Side-chain recognition between a minibinder and Csm2

The target was the type III-A CRISPR-associated protein Csm2 from Sutterellaceae, and the binder was a 64-residue miniprotein. All structures and outcomes described here were computed, and none was tested by experiment.

Target sequence: MANNTTSYASSALPKISLESDSSELYADTAEEAARCCRSTKCNKQAQLRRFYDELVMWHEKVFNKQTAEEQEKCFRELLPFIQMMRAKAAYAQSRDLIDQNFRDLFNNLIREVKSPKTLHAAKLFFEAFLGFEKYFESLNKRN

Starting design: MSREKRRRVLIEAFELLNEIIEEFAARGMDVEELREEKREYLEWLKEDGEDPDLIEEIRRRFLN

Structure prediction before any mutation:
Amino acid sequence: MANNTTSYASSALPKISLESDSSELYADTAEEAARCCRSTKCNKQAQLRRFYDELVMWHEKVFNKQTAEEQEKCFRELLPFIQMMRAKAAYAQSRDLIDQNFRDLFNNLIREVKSPKTLHAAKLFFEAFLGFEKYFESLNKRN
Amino acid sequence: MSREKRRRVLIEAFELLNEIIEEFAARGMDVEELREEKREYLEWLKEDGEDPDLIEEIRRRFLN
Repeated sequence: MANNTTSYASSALPKISLESDSSELYADTAEEAARCCRSTKCNKQAQLRRFYDELVMWHEKVFNKQTAEEQEKCFRELLPFIQMMRAKAAYAQSRDLIDQNFRDLFNNLIREVKSPKTLHAAKLFFEAFLGFEKYFESLNKRN
Repeated sequence: MSREKRRRVLIEAFELLNEIIEEFAARGMDVEELREEKREYLEWLKEDGEDPDLIEEIRRRFLN
């Protein structure tokens, strides 16, 4: 019988759909993503938080606008810079600060940012993800 | 990571930067600030001591 144990199937990242805005996105999906990005060598909390902090910065610039129309206009102007965070992830990977799993997760997340609504969902997802990563990191230290 | 893998990752980064710039330029947006970000990215790599041969390859392919 062909053995399925040779695959790191646990390294398979969950599908992210920001348009669904389902509660599972911020719980089950974020937890599974964090489990896939668990590492003893890289993906340290401080490094991942720098990506979160930049995402928050873009989120705040958009949502500081008073109306939905202004938020949409601001988002369209900032979208190229939001997308350029994906290149910053590649740089961090080249420095061994993050692994391929986190780079793929972050790429997939940022590619799904297409409107103020999905920008907000991305921020919430990443926040939940970091919470689970911090929890998993604490388990490593209980050795 | 290996030298070859690091080269591949960095080349992918600059391919992505160009893709983003071209996409938003095609939409009629002013992309000069994005082009400046791309130039600064290469300067950061130089300051970090990246392989000069790789730096020149990136400059030749992506900053002309």

The starting design laid two helices against a largely helical face of Csm2. Along the first, binder residues R6, V9 and L10 gathered around target S94, while L16, L17, I20 and F24 followed the target surface from A87 back to L79. The second helix brought E33, L34 and E37 to the patch formed by target P80, F81 and M84, and Y41, L45 and D48 to target Y91. Binder M1 and M29 made contact from loops, and salt bridges joined binder E12 and D48 to target R103 and R95, respectively. Each design below carried one swap and was compared with the current lead, initially the starting design.

Design 1. Once L45N was introduced, binding was expected to fall sharply relative to the current lead. The leucine, on the second helix, had rested against target Y91; with asparagine, the binder could not be placed reliably. A small polar amide is probably a poor substitute for a hydrocarbon beside an aromatic ring, and it also favors a helix less.

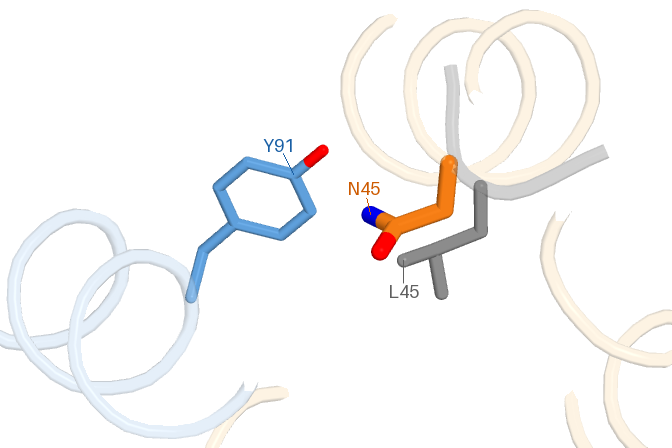
The L45N swap near target Y91, with the old side chain in gray, the new one in orange and the target's residues in blue. Only one of the repeated predictions is pictured each time, with dashes for its possible hydrogen bonds; the description keeps to bonds found in a majority of the models.

Design 2. With I20T installed, the binder was predicted to be far inferior. The isoleucine, on the first helix, had lain among target P80, Q83 and M84, and the variant had no dependable bound arrangement. Threonine keeps the branched shape but is shorter and carries a hydroxyl, suggesting that this site needed a close nonpolar fit.

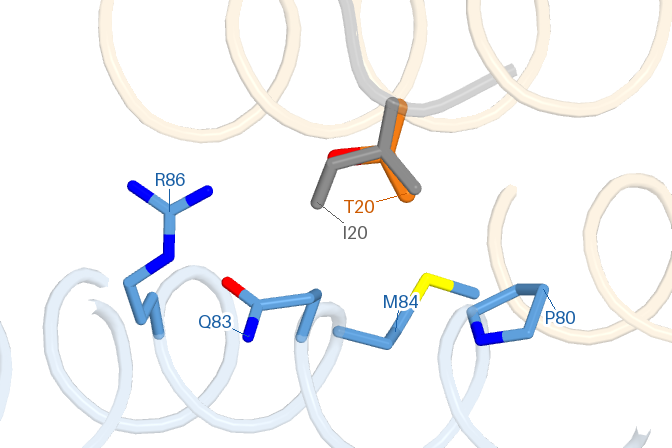
The I20T swap with target P80, Q83, M84 and R86.

Design 3. Swapped into the current lead, M29F impaired predicted binding. From the loop between the helices, methionine had reached target E77 and P80. Phenylalanine kept P80 but met R76 in place of E77. The rigid ring may have followed this surface less well than a flexible chain.

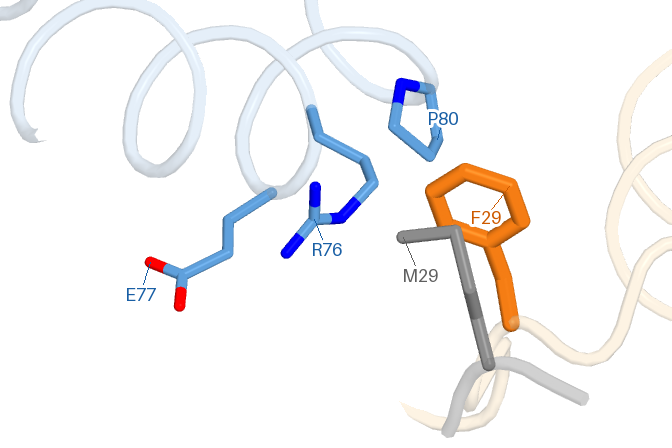
The M29F swap with target R76, E77 and P80.

Design 4. When L16I was set against the current lead, the predicted advantage went to the variant. Both side chains reached from the first helix to target R86 and A87, and elsewhere binder Y41 lost its hydrogen bond to the A87 backbone. These contacts did not explain the gain, although branching nearer the backbone may have improved the local fit. L16I was carried forward.

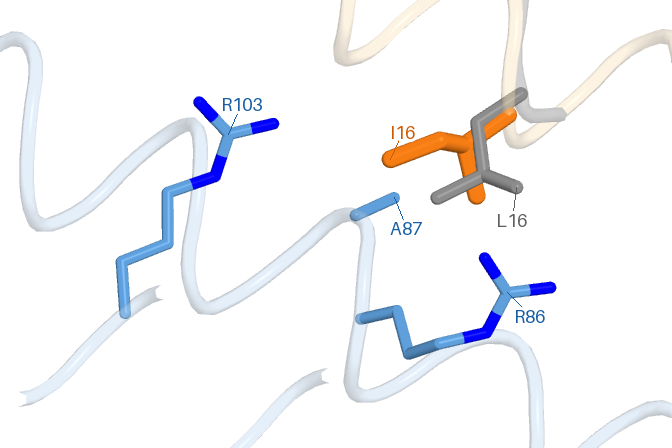
The L16I swap with target R86, A87 and R103.

Design 5. The binder with I20Y was predicted to underperform the current lead by a wide margin. The contacts with target P80, Q83 and M84 gave way to an uncertain placement of the whole binder. Since both the smaller threonine and the larger tyrosine fared badly, the site appeared to select for size as well as nonpolar character.

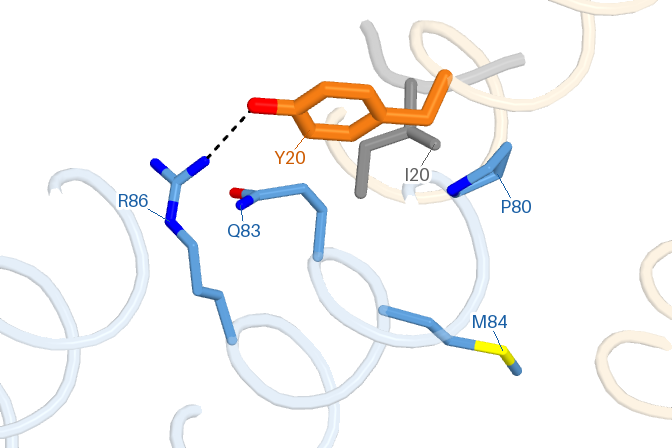
The I20Y swap with target P80, Q83, M84 and R86.

Design 6. Once M29A was made, binding was expected to decrease. Alanine held no consistent contact with the target, whereas methionine had touched E77 and P80. Taken with the phenylalanine result, this suggested that the loop position benefited from both reach and flexibility.

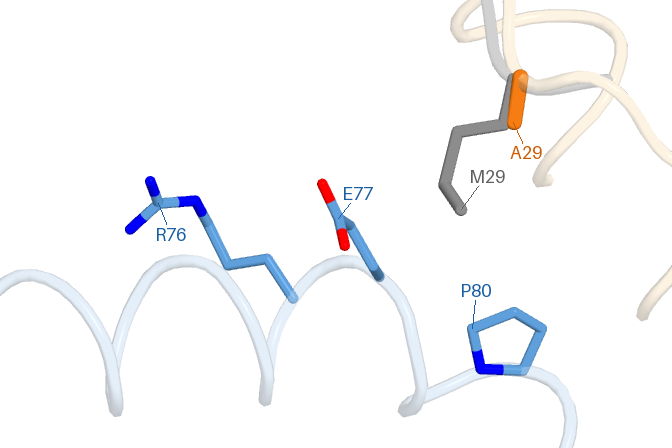
The M29A swap with target R76, E77 and P80.

Design 7. With F24I in place, the model predicted a much poorer binder. The phenylalanine, late in the first helix, had covered target L79 and P80, and no trustworthy binding geometry emerged without it. Nonpolar character alone seemed insufficient. Aromatic rings sit well against proline, and isoleucine offers neither the same flat face nor the same reach.

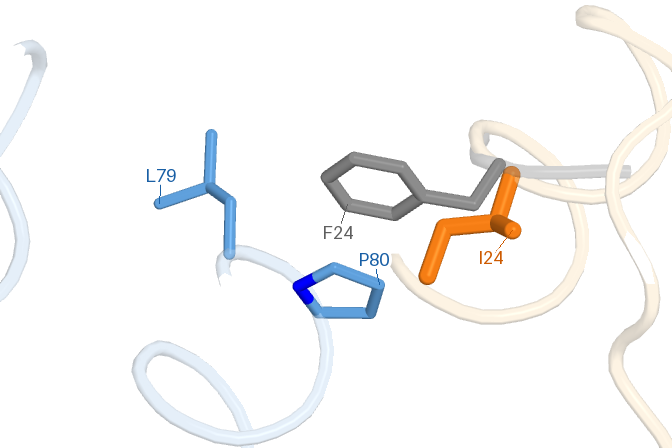
The F24I swap with target L79 and P80, the variant overlaid on the earlier design's pose.

Design 8. Introduced into the current lead, E12P severely weakened modelled binding. The glutamate had formed a salt bridge with target R103, and the variant's position on the target was unresolved. Proline removes the charge and also interrupts a helix's backbone hydrogen bonding, so the loss could not be assigned to the salt bridge alone.

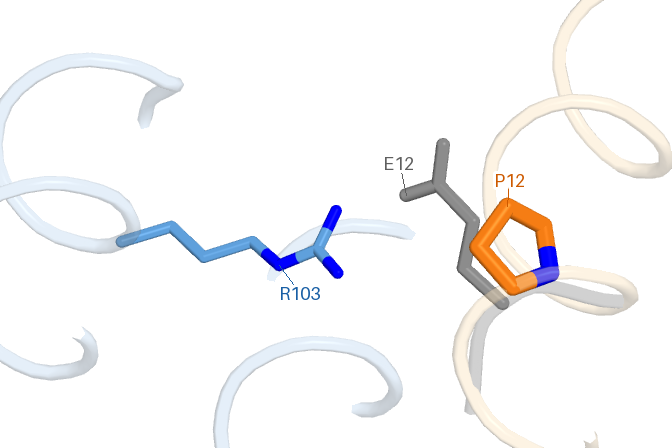
The E12P swap with target R103, the variant overlaid on the earlier design's pose.

Design 9. Between E19R and the current lead, the prediction strongly favored the lead. The glutamate, on the first helix, had only grazed target R111, and arginine made no lasting target contact. So slight a contact hardly accounted for the loss. Charge may have done so, since the swap put a positive group in place of a negative one near target R86 and R111.

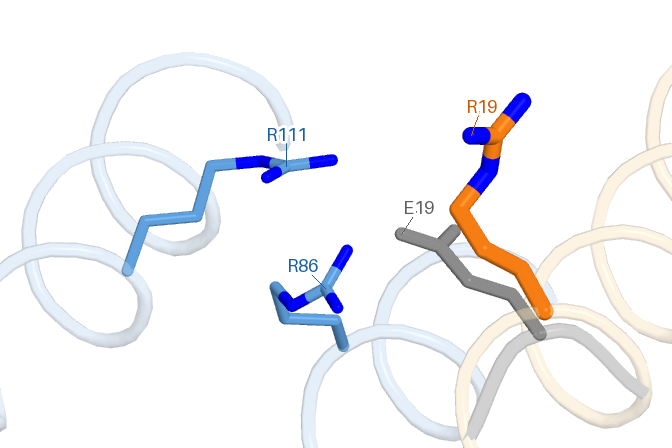
The E19R swap with target R86 and R111.

Design 10. The binder carrying D48T fell short of the current lead in predicted binding. At the end of the second helix, aspartate had made a hydrogen bond to target Y91 and a salt bridge with R95. Threonine sustained neither, probably because its neutral hydroxyl could not stand in for a carboxylate.

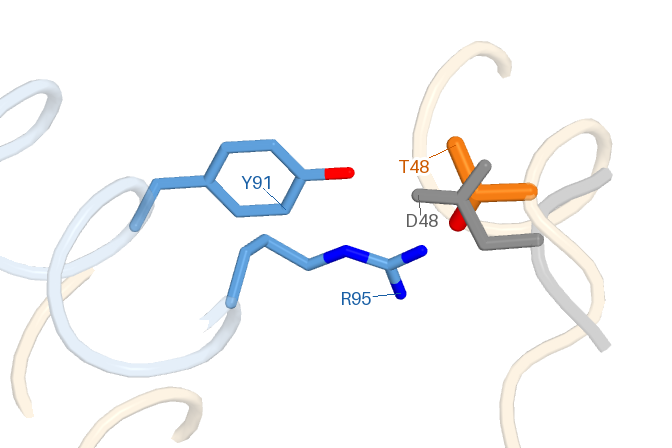
The D48T swap with target Y91 and R95.

Design 11. Once E33S was considered, binding was expected to stay about level. Serine, early in the second helix, touched target F81 as glutamate had, while elsewhere a hydrogen bond from binder R6 to the backbone of target S94 disappeared. Neither length nor charge seemed important at position 33. The current lead was retained.

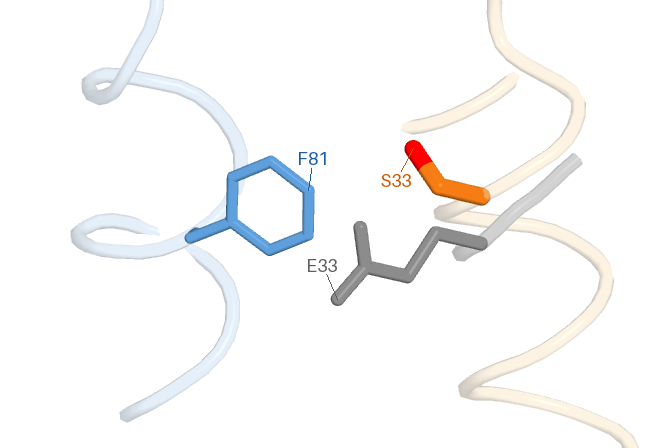
The E33S swap with target F81.

Design 12. With I16S installed, the binder was predicted to be much weaker. Isoleucine had nestled against target R86 and A87, but the serine variant could not be positioned with any certainty. Leucine and isoleucine can both cover an alanine methyl group and the hydrocarbon stem of an arginine, and small, polar serine presumably left these bare.

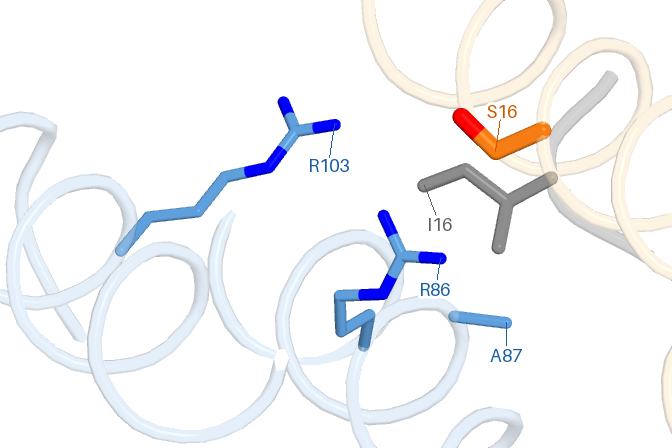
The I16S swap with target R86, A87 and R103.

Design 13. Swapped into the current lead, V9L left predicted binding essentially unchanged. On the first helix, leucine kept valine's contacts with target Q93 and S94 but gave up A90. Elsewhere, binder A13 gained contact with target A87 and binder I21 with M84, while binder M1 lost Q93 and binder E37 lost M84. These shifts may have offset one another, and the swap was not kept.

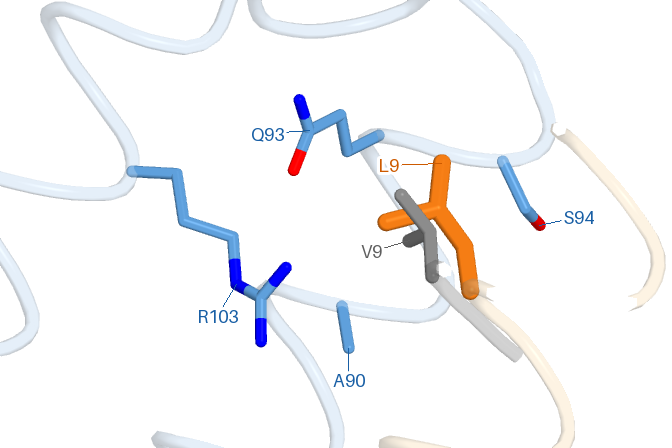
The V9L swap with target A90, Q93, S94 and R103.

Design 14. When L17M was compared with the current lead, predicted binding favored the variant. Methionine, on the first helix, met target M84 and A87 just as leucine had, so the contacts alone gave no reason for the gain. Its unbranched, pliable chain may have settled more closely against them. L17M joined L16I in the current lead.

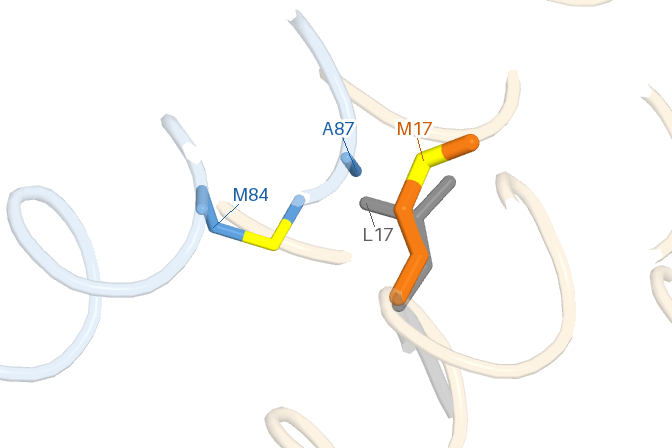
The L17M swap with target M84 and A87.

Design 15. The binder with V9I roughly matched the current lead in predicted binding. Isoleucine preserved valine's contacts with target A90, Q93 and S94. As with leucine, the site appeared to accept an extra carbon without rewarding it, and valine stayed.

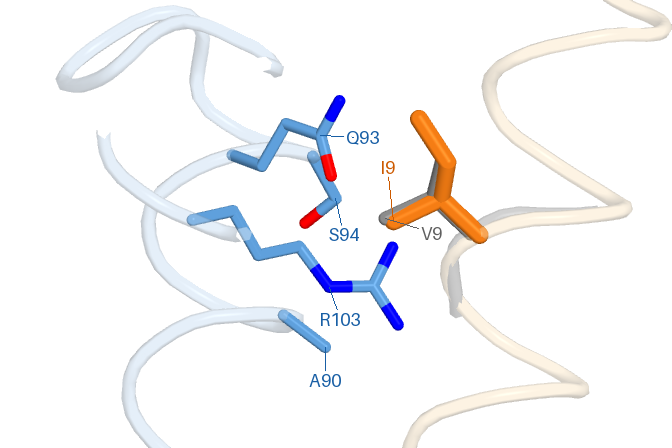
The V9I swap with target A90, Q93, S94 and R103.

Design 16. Once A13V was introduced, binding was expected to drop steeply. The alanine, on the first helix, had lightly brushed target A87, A90 and Y91, whereas valine pressed against M84 and A87. On the second helix, binder E33, L34 and E37 lost their contacts with target F81, P80 and M84, respectively. The added bulk probably acted as a wedge, shifting the binder and loosening its hold elsewhere.

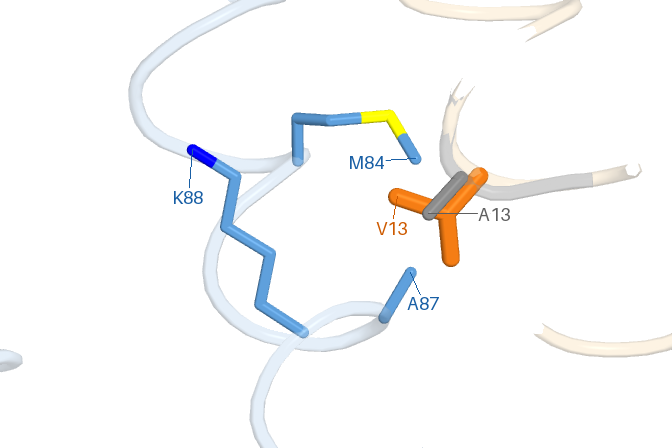
The A13V swap with target M84, A87 and K88, the previous binder overlaid on the new pose.

Design 17. With M1H in place, the binder was predicted to be inferior. Its terminal methionine had lain against target Q93 and S94 and made a backbone hydrogen bond to D96, whereas histidine only skimmed D96. Binder D48 regained a salt bridge with target R95, which the current lead by then lacked, but this apparently did not offset the looser terminus.

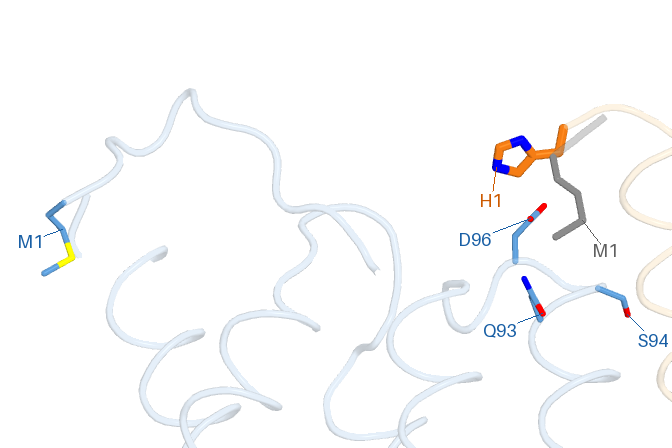
The M1H swap with the target's own M1, Q93, S94 and D96.

The best design overall was design 14, which combined L16I and L17M. It was predicted to bind far better than the starting design, and its interface was modelled with confidence.

Final sequence: MSREKRRRVLIEAFEIMNEIIEEFAARGMDVEELREEKREYLEWLKEDGEDPDLIEEIRRRFLN

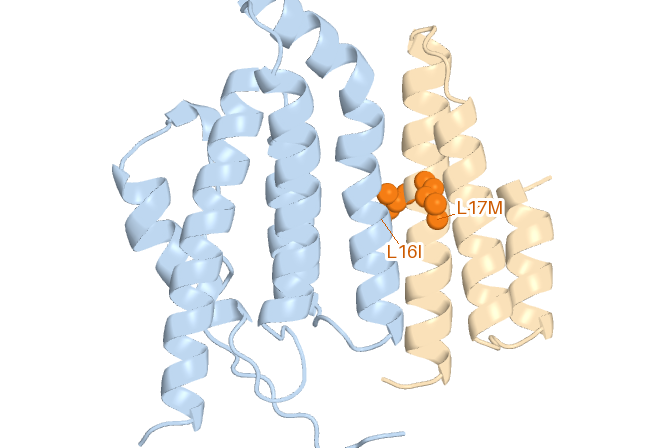
The whole final complex, with the target in pale blue, the binder in pale orange and the side chains that differ from the start as orange spheres.

The predictions favored a closely fitted nonpolar strip on the binder's first helix, facing the target from L79 to A87. It called for isoleucine at position 16 against target R86 and A87, methionine at 17 against M84 and A87, isoleucine at 20 among P80, Q83 and M84, and an aromatic ring at 24 over L79 and P80, with a small alanine at 13. Beyond this strip, they favored leucine at 45 against target Y91, flexible methionines at 1 and 29, and acidic side chains at 12, 19 and 48, near target R103, R111 and Y91, respectively. Position 9 accepted valine, leucine or isoleucine, and position 33 tolerated serine.

The changes to avoid, on these predictions, were small polar residues at 16, 20 or 45, added bulk at 13 or 20, loss of the ring at 24, proline within the first helix, and a positive charge facing the target's arginines.